The target is flavodoxin from Bacillota.

Target sequence: MVEIVYWSGTGNTEAMASVIEKAVKDEGKEVECVCFENTDADSVAAHDVIIMGCPAMGAEVLEETVVQPFFDELKGKLSGKKVGLFGSYGWGTGEWMENWVAAVKEAGAVFIDPAVIVNGAPEDITDCTALGKAAAALA

Starting minibinder sequence: DKIMSLERRILYVEQELVQSRIQYEAMVRSGAATPEYRAKYESLRALYEAALAKLEAQLEEALSQ

Here is the predicted structure of the unmutated complex.
């Protein structure tokens, strides 16, 4: 089973999560898709294939009230897990995702390359679909 | 809770609108804002403003419960 966990401000990252979820289902794999606020680090860490999503915040960081504390707890549990990352940005440069990828790799995860970022709404779903397919192949 | 979740999202959208406007105005002043850049800014601003209006309506409804 693939675990997708995300946070979304405007709905753009949620739309990305929905595409990824559909791609996992289309590959015939079980998938759970939940907001960070509705789960916990132990529940997420119970899965071998994990995909996390968060939009870029204005300072090119993770969302600081929910996502960052969640990830700080989760990262000690990611060794050997297959982890993918996604998110939407508005006017930034993608630095939040570069830093997040580095942190996931440092935690000992097998990173599902590449991270998927979208500027604004996910009109082109190719990269999100590819991430879902890659995650399903590992499940 | 639901009110806190909505307030987090409203704050996120407001901060993005402020930061993007500051950046946009600097690009215009420097002469670096191409027509394509300006069109992209306006499209994203409209999207974020619409999201903000929805979140504010949801918050007002939640507070009236």
């Amino acid at each position: 089973m693939v675990e997708i966990v995300y946070w979304s401000g405007t709905g753009n990252t949620e739309a990305m999560a929905s595409v990824i979820e559909k791609a996992v289902k289309d590959e015939g794999k079980e998938v759970e898709c939940v907001c960070f606020e509705n789960t916990d680090a132990d529940s997420v860490a119970a899965h071998d294939v994990i995909i996390m999503g968060c939009p870029a915040m204005g300072a090119e960081v993770l969302e600081e009230t929910v996502v960052q504390p969640f990830f700080d707890e989760l990262k000690g549990k990611l060794s050997g897990k297959k982890v993918g990352l996604f998110g939407s940005y508005g006017w930034g440069t993608g630095e939040w995702m570069e830093n997040w990828v580095a942190a996931v790799k440092e935690a000992g995860a097998v990173f599902i390359d590449p991270a998927v970022i979208v500027n604004g709404a996910p009109e082109d779903i190719t990269d999100c679909t590819a991430l879902g397919k890659a995650a399903a192949a590992l499940a | 809770d639901k009110i806190m979740s909505l307030e987090r999202r409203i704050l996120y959208v407001e901060q993005e609108l402020v930061q993007s406007r500051i950046q946009y105005e600097a690009m215009v002043r420097s002469g670096a804002a191409t027509p394509e850049y300006r069109a992209k800014y306006e499209s994203l601003r409209a999207l974020y403003e619409a999201a903000l209006a929805k979140l504010e309506a949801q918050l007002e409804e939640a507070l009236s419960q």

Every structure and every effect on binding described here is a computed prediction, not a measurement.

What happens when the binder's second helix receives p.Lys40Leu? The mutation is predicted to destabilize the complex. Lys40 hydrogen-bonds to target Asn119, which a leucine side chain cannot do, and the variant has no reliable placement on the target. The starting design remains the incumbent, the best design so far.

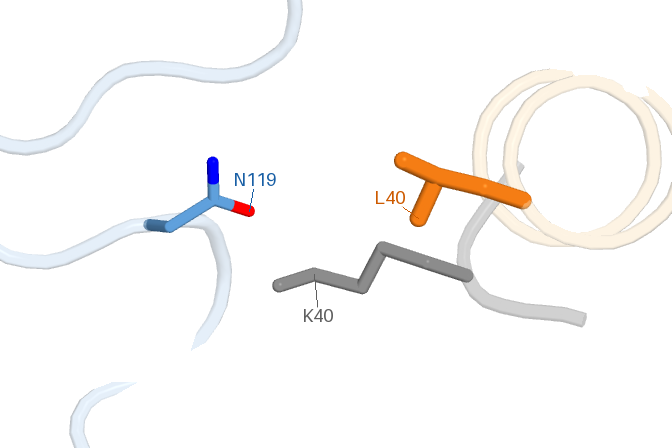
Close-up of p.Lys40Leu beside target Asn119, with the old side chain gray, the new one orange and the target blue. These views use one predicted model apiece and draw its polar contacts as dashes; the text follows the consensus of the predictions, so the two can differ.

How does p.Tyr48Trp fare on the same helix? It is predicted to destabilize the complex. Tyr48 rests against target Thr10 and Trp91. The larger indole may fit poorly there, although the variant's position is too uncertain to confirm this.

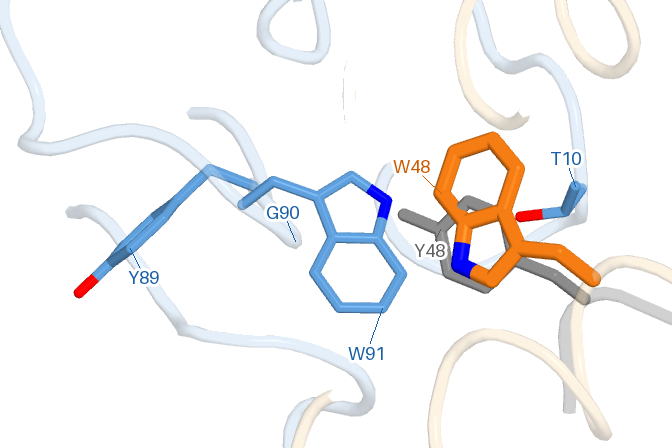
Close-up of p.Tyr48Trp with target Thr10, Tyr89, Gly90 and Trp91.

What about an aromatic ring, through p.Lys40Tyr? This too is predicted to destabilize the complex. Tyrosine could in principle replace lysine's hydrogen bond to target Asn119, but in this sequence no dependable binding arrangement emerges.

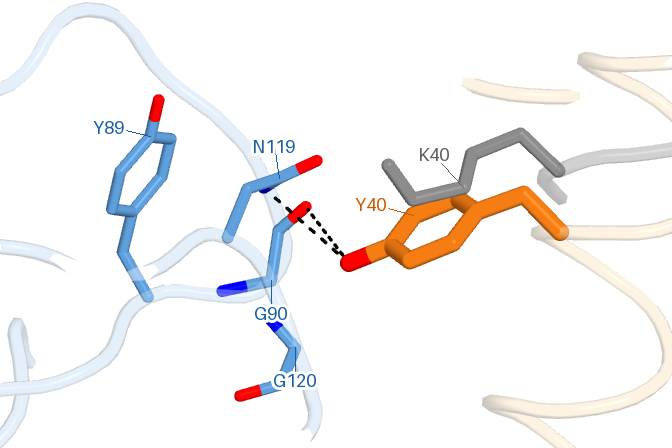
Close-up of p.Lys40Tyr with target Tyr89, Gly90, Asn119 and Gly120.

What follows from p.Arg8Glu + p.Gln23Asn + p.Tyr48Thr? Together they are predicted to destabilize the complex, leaving its geometry uncertain. On the first helix, Arg8 forms a salt bridge with target Glu37, hydrogen-bonds to target Thr65 and contacts target Val66, so reversing its charge plausibly brings repulsion. However, Gln23, which grazes target Trp91, and Tyr48 are both shortened too, so no single mutation can be blamed.

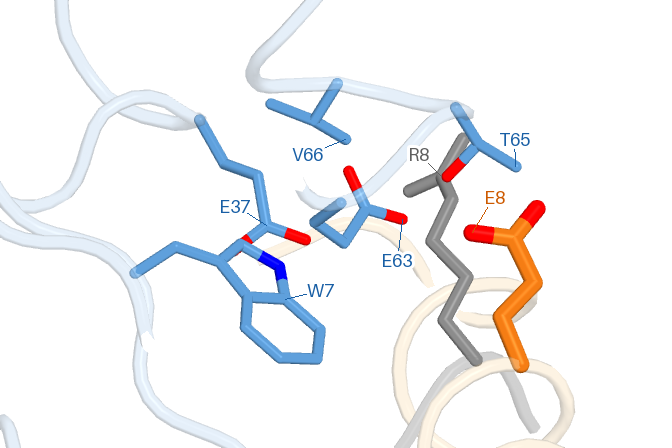
Close-up of p.Arg8Glu, overlaid on the incumbent's pose, near target Glu37, Thr65 and Val66.

What does p.Tyr12Ile do? It is predicted to destabilize the complex. Tyr12, on the first helix, lies against the target's Trp7, Gly9, Pro55 and Met57. The variant cannot be placed with confidence, perhaps because a short, branched side chain cannot cover the surface that a flat ring spans.

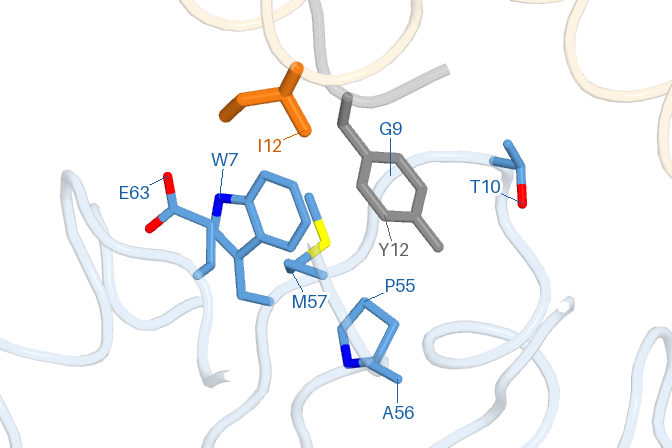
Close-up of p.Tyr12Ile among target Trp7, Gly9, Pro55 and Met57.

How does the binder respond to p.Ser5Ala + p.Leu55Ile? The pair is predicted to leave stability about unchanged, and the incumbent stays. Before and after, position 5 only brushes target Glu37, and position 55 target Gly9. Binder Arg8 trades its hydrogen bond to target Thr65 for packing against target Glu37.

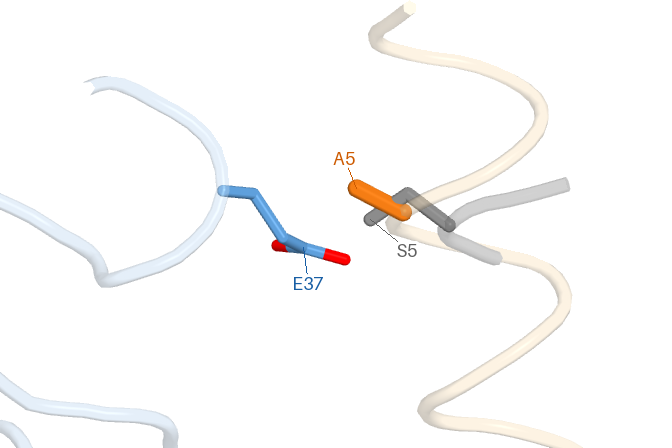
Close-up of p.Ser5Ala beside target Glu37.

What comes of p.Glu16Asp + p.Leu44Ile + p.Leu47Val? The trio is predicted to destabilize the complex, and no trustworthy pose results. In the incumbent, Glu16 hydrogen-bonds to the backbone of target Gly58, Leu44 sits against target Gly90 and Trp91, and Leu47 skims target Asn12. The mutations preserve chemical class but alter reach or branching, so shape may matter at one or more of these sites.

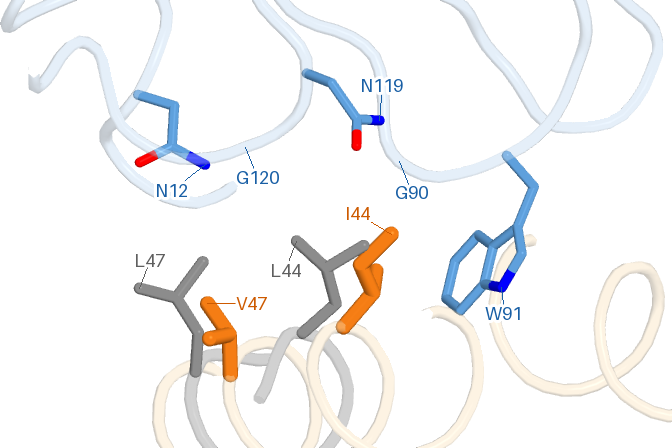
Close-up of p.Leu44Ile + p.Leu47Val near target Asn12, Gly90 and Trp91.

What is the effect of p.Glu16Gln + p.Gln19Tyr on the first helix? The pair is predicted to stabilize the complex and is carried forward as the new incumbent. Position 16 moves its hydrogen bond from the backbone of target Gly58 to that of target Ala56. Where Gln19 had no lasting contact, Tyr19 lies on target Gly58 and Ala59, small residues that can let a ring approach closely. Either mutation could supply the gain.

Elsewhere, binder Tyr12 reaches target Thr10, and binder Gln23 and Tyr37 meet target Trp91. Binder Lys40 loses its bond to target Asn119, and binder Tyr48 leaves target Thr10 and Trp91.

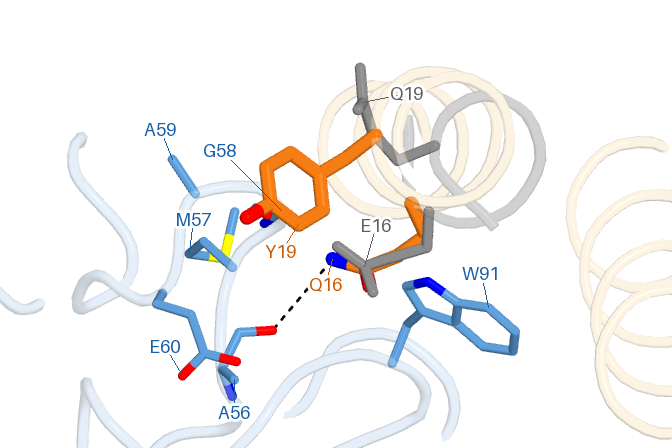
Close-up of p.Glu16Gln + p.Gln19Tyr with target Ala56, Gly58, Ala59 and Trp91.

Where does p.Ser43Arg, on the second helix, lead? It is predicted to destabilize the complex. Neither side chain keeps a consistent contact with the target, so the contacts do not explain this round.

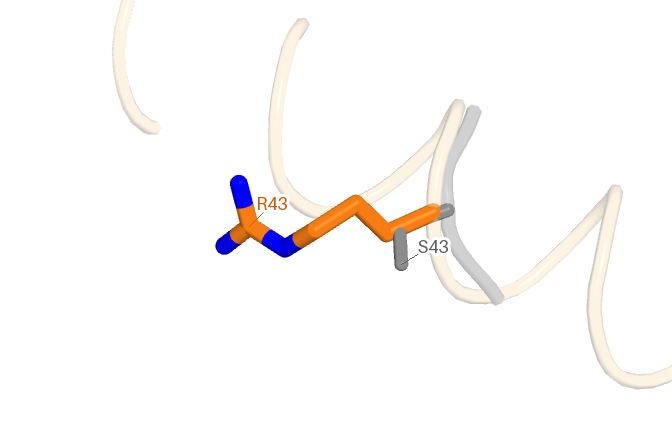
Close-up of p.Ser43Arg, with no target residue near enough to draw.

What happens with p.Gln16Leu? The mutation is predicted to destabilize the complex. Leucine only grazes target Ala56 and cannot make glutamine's hydrogen bond to its backbone, a likely cost. Binder Lys40 also loses the contact it has with target Trp91 in the incumbent.

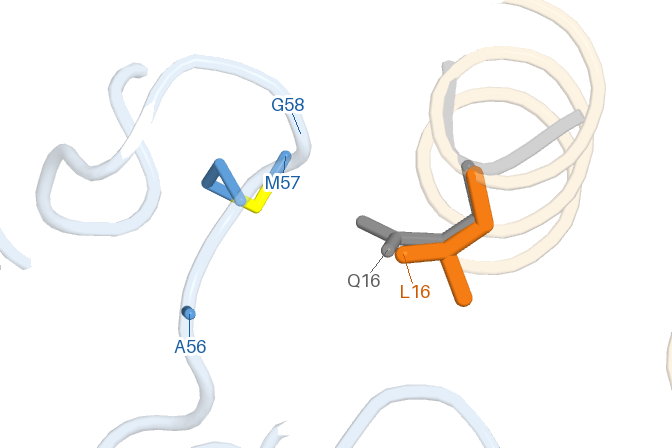
Close-up of p.Gln16Leu with target Ala56, Met57 and Gly58.

And leucine one turn along, with p.Tyr19Leu? This is predicted to destabilize the complex greatly, leaving no credible binding geometry. The flat ring probably covers target Gly58 and Ala59 in a way leucine cannot, which suggests that hydrophobicity alone is insufficient.

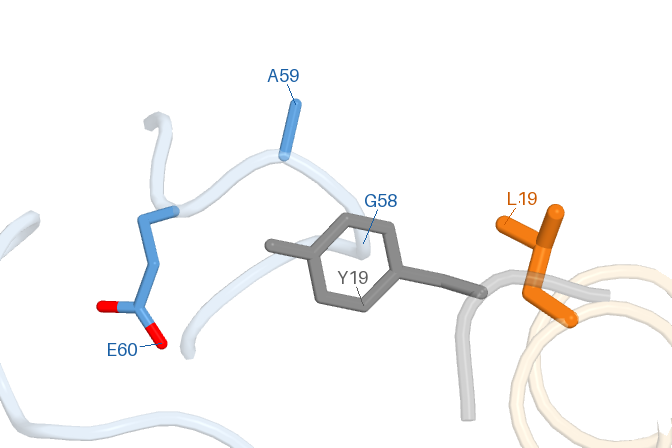
Close-up of p.Tyr19Leu with target Gly58, Ala59 and Glu60.

How does p.Gln15Glu + p.Tyr19Phe + p.Lys40Met compare with the incumbent? It is predicted to destabilize the complex. Gln15 lightly touches target Met57, Gly58 and Glu64, whereas Glu15 puts a negative charge near that glutamate. Phe19 retains the ring's contacts, Met40 makes only glancing contact with target Trp91, and binder Tyr48 regains target Thr10. Repulsion is a plausible cause, but this round does not isolate it.

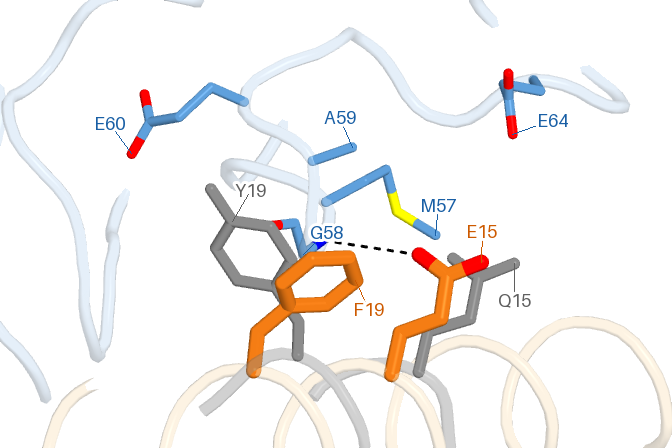
Close-up of p.Gln15Glu + p.Tyr19Phe near target Met57, Gly58, Ala59 and Glu64.

What results from p.Tyr12Phe + p.Ser20Lys? The pair is predicted to destabilize the complex severely, and the binder's placement becomes unreliable. Position 12 loses its hydroxyl, while the small Ser20, tucked against target Trp91, becomes long and charged. The missing hydroxyl, crowding by lysine or both could be responsible.

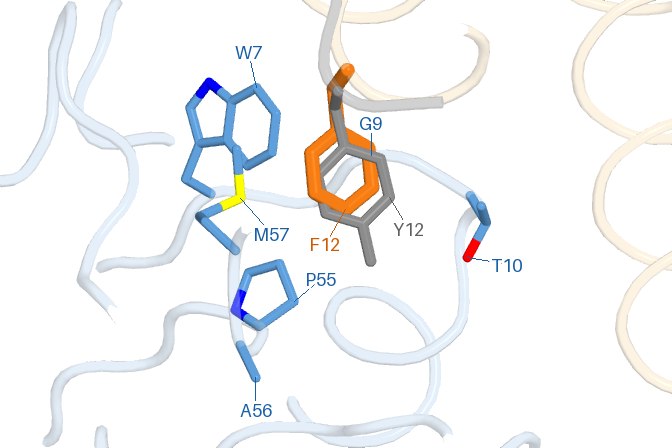
Close-up of p.Tyr12Phe among target Trp7, Gly9, Thr10, Pro55 and Met57.

What about a different ring, with p.Tyr12His alone? It is predicted to destabilize the complex greatly, again without a dependable pose. Histidine is smaller and more polar than tyrosine, and probably a poorer match for the largely nonpolar patch of target Trp7, Pro55 and Met57.

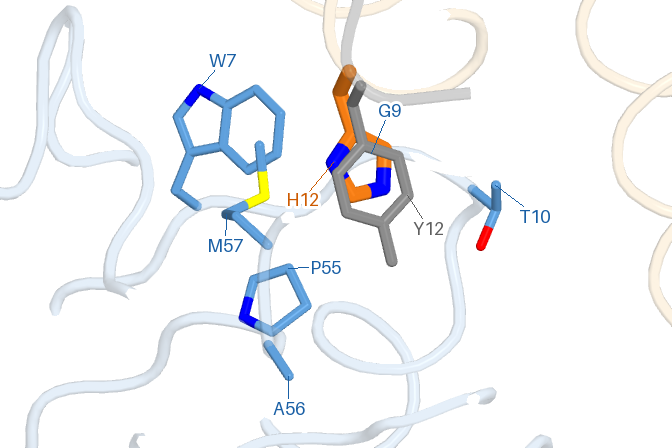
Close-up of p.Tyr12His among target Trp7, Gly9, Thr10, Pro55 and Met57.

What does p.Ser5Arg do near the start of the first helix? It is predicted to stabilize the complex and joins the incumbent. Serine hardly reaches target Glu37, whereas arginine lies against it, hydrogen-bonds to its backbone and also bonds to target Asn38. Alanine added no contact here earlier, so length combined with hydrogen-bond donors seems to be what helps.

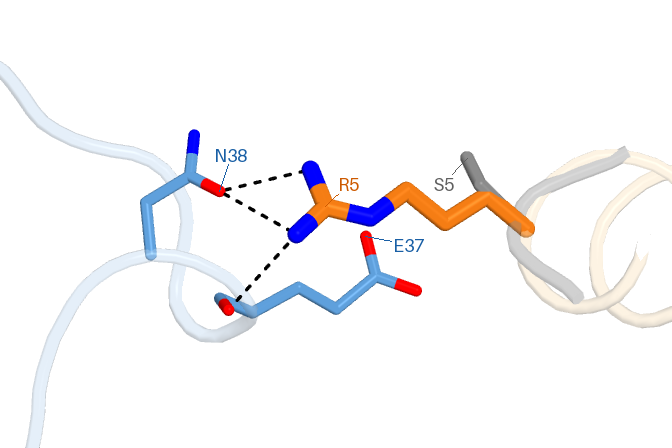
Close-up of p.Ser5Arg with target Glu37 and Asn38.

How does p.Ala26Gly + p.Leu44Pro turn out? The pair is predicted to destabilize the complex. Position 26 has no regular target contact either way, and Pro44 keeps target Trp91 but loses target Gly90. Among other shifts, binder Gln16 switches its hydrogen bond to the backbone of target Gly58, binder Tyr12 leaves target Thr10, and binder Gln23 leaves target Trp91. Glycine and proline both tend to weaken helices, which may underlie the result.

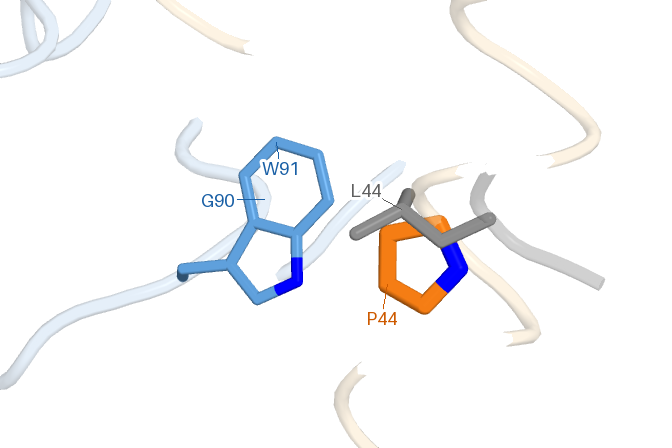
Close-up of p.Leu44Pro with target Gly90 and Trp91.

What follows from p.Gln15Lys + p.Lys40Tyr + p.Tyr41Ile? The combination is predicted to stabilize the complex greatly and becomes the incumbent. Gln15, by now hydrogen-bonded to the backbone of target Gly58, gives way to a lysine that lies along target Met57 and forms a salt bridge with target Glu64. Position 40 exchanges its contact with target Trp91 for packing against target Gly90, with hydrogen bonds to that residue's backbone and to target Asn119. Ile41 loses tyrosine's faint touch on target Trp91.

Among the surrounding changes, binder Gln16 moves its bond from target Ala56 to Gly58 and meets target Trp91, which binder Tyr37 leaves. No one mutation can claim the gain. Since p.Lys40Tyr alone was unfavorable in the starting design, its value may depend on its neighbors.

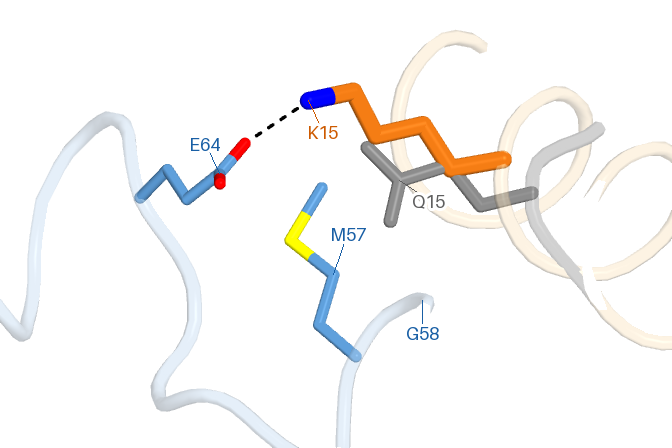
Close-up of p.Gln15Lys with target Met57, Gly58 and Glu64.

What does p.Tyr12Leu do in this background? It is predicted to destabilize the complex severely and is not kept. Tyr12 still spans target Trp7, Gly9, Pro55 and Met57, and without it no convincing pose appears. Like isoleucine, leucine probably lacks the breadth to cover this patch.

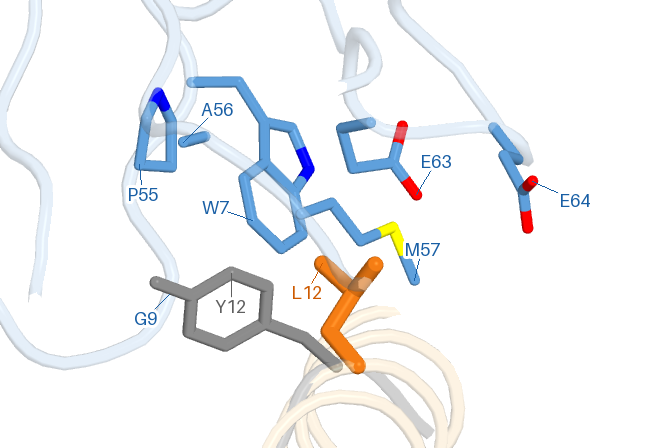
Close-up of p.Tyr12Leu, overlaid on the incumbent's pose, near target Trp7, Gly9, Pro55 and Met57.

The best design overall carries p.Ser5Arg + p.Gln15Lys + p.Glu16Gln + p.Gln19Tyr + p.Lys40Tyr + p.Tyr41Ile. Its interface is modelled with confidence, and its complex is predicted to be far more stable than the starting one.

Final sequence: DKIMRLERRILYVEKQLVYSRIQYEAMVRSGAATPEYRAYIESLRALYEAALAKLEAQLEEALSQ

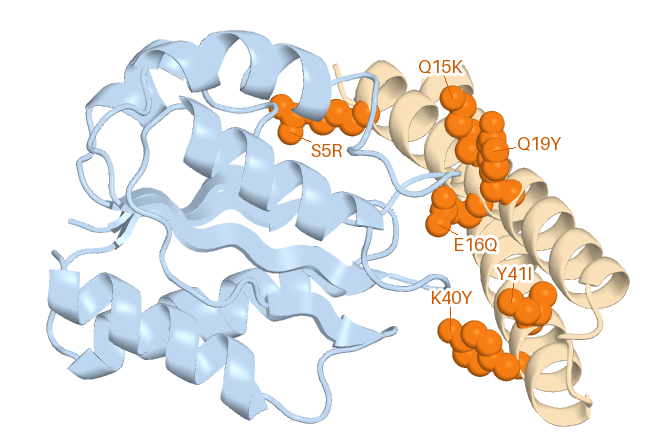
The whole final complex, with the target pale blue, the binder pale orange and side chains that differ from the start as orange spheres.

Against this target, the predictions favor a first helix anchored by Tyr12, on target Trp7, Gly9, Pro55 and Met57, and by Tyr19, on target Gly58, Ala59 and Trp91. They favor long, positive side chains facing the target's acids: Arg5, Arg8 and Arg9 around target Glu37, and Lys15 by target Glu64. Position 16 suits a polar side chain, such as glutamine, that reaches the target's loop backbone.

Target Trp91 is further enclosed by the binder's Gln16, Ser20, Gln23, Leu44 and Tyr48. Binder Tyr40 links target Gly90 and Asn119, though it is favored only alongside other mutations.

The predictions most clearly disfavor aliphatic residues or histidine at binder position 12 and leucine at 19, and also count against leucine at 16 or 40, arginine at 43 and tryptophan at 48. With less certainty, because these came in combinations, they argue against acids at 8 or 15, a long side chain at 20, and glycine or proline within the helices.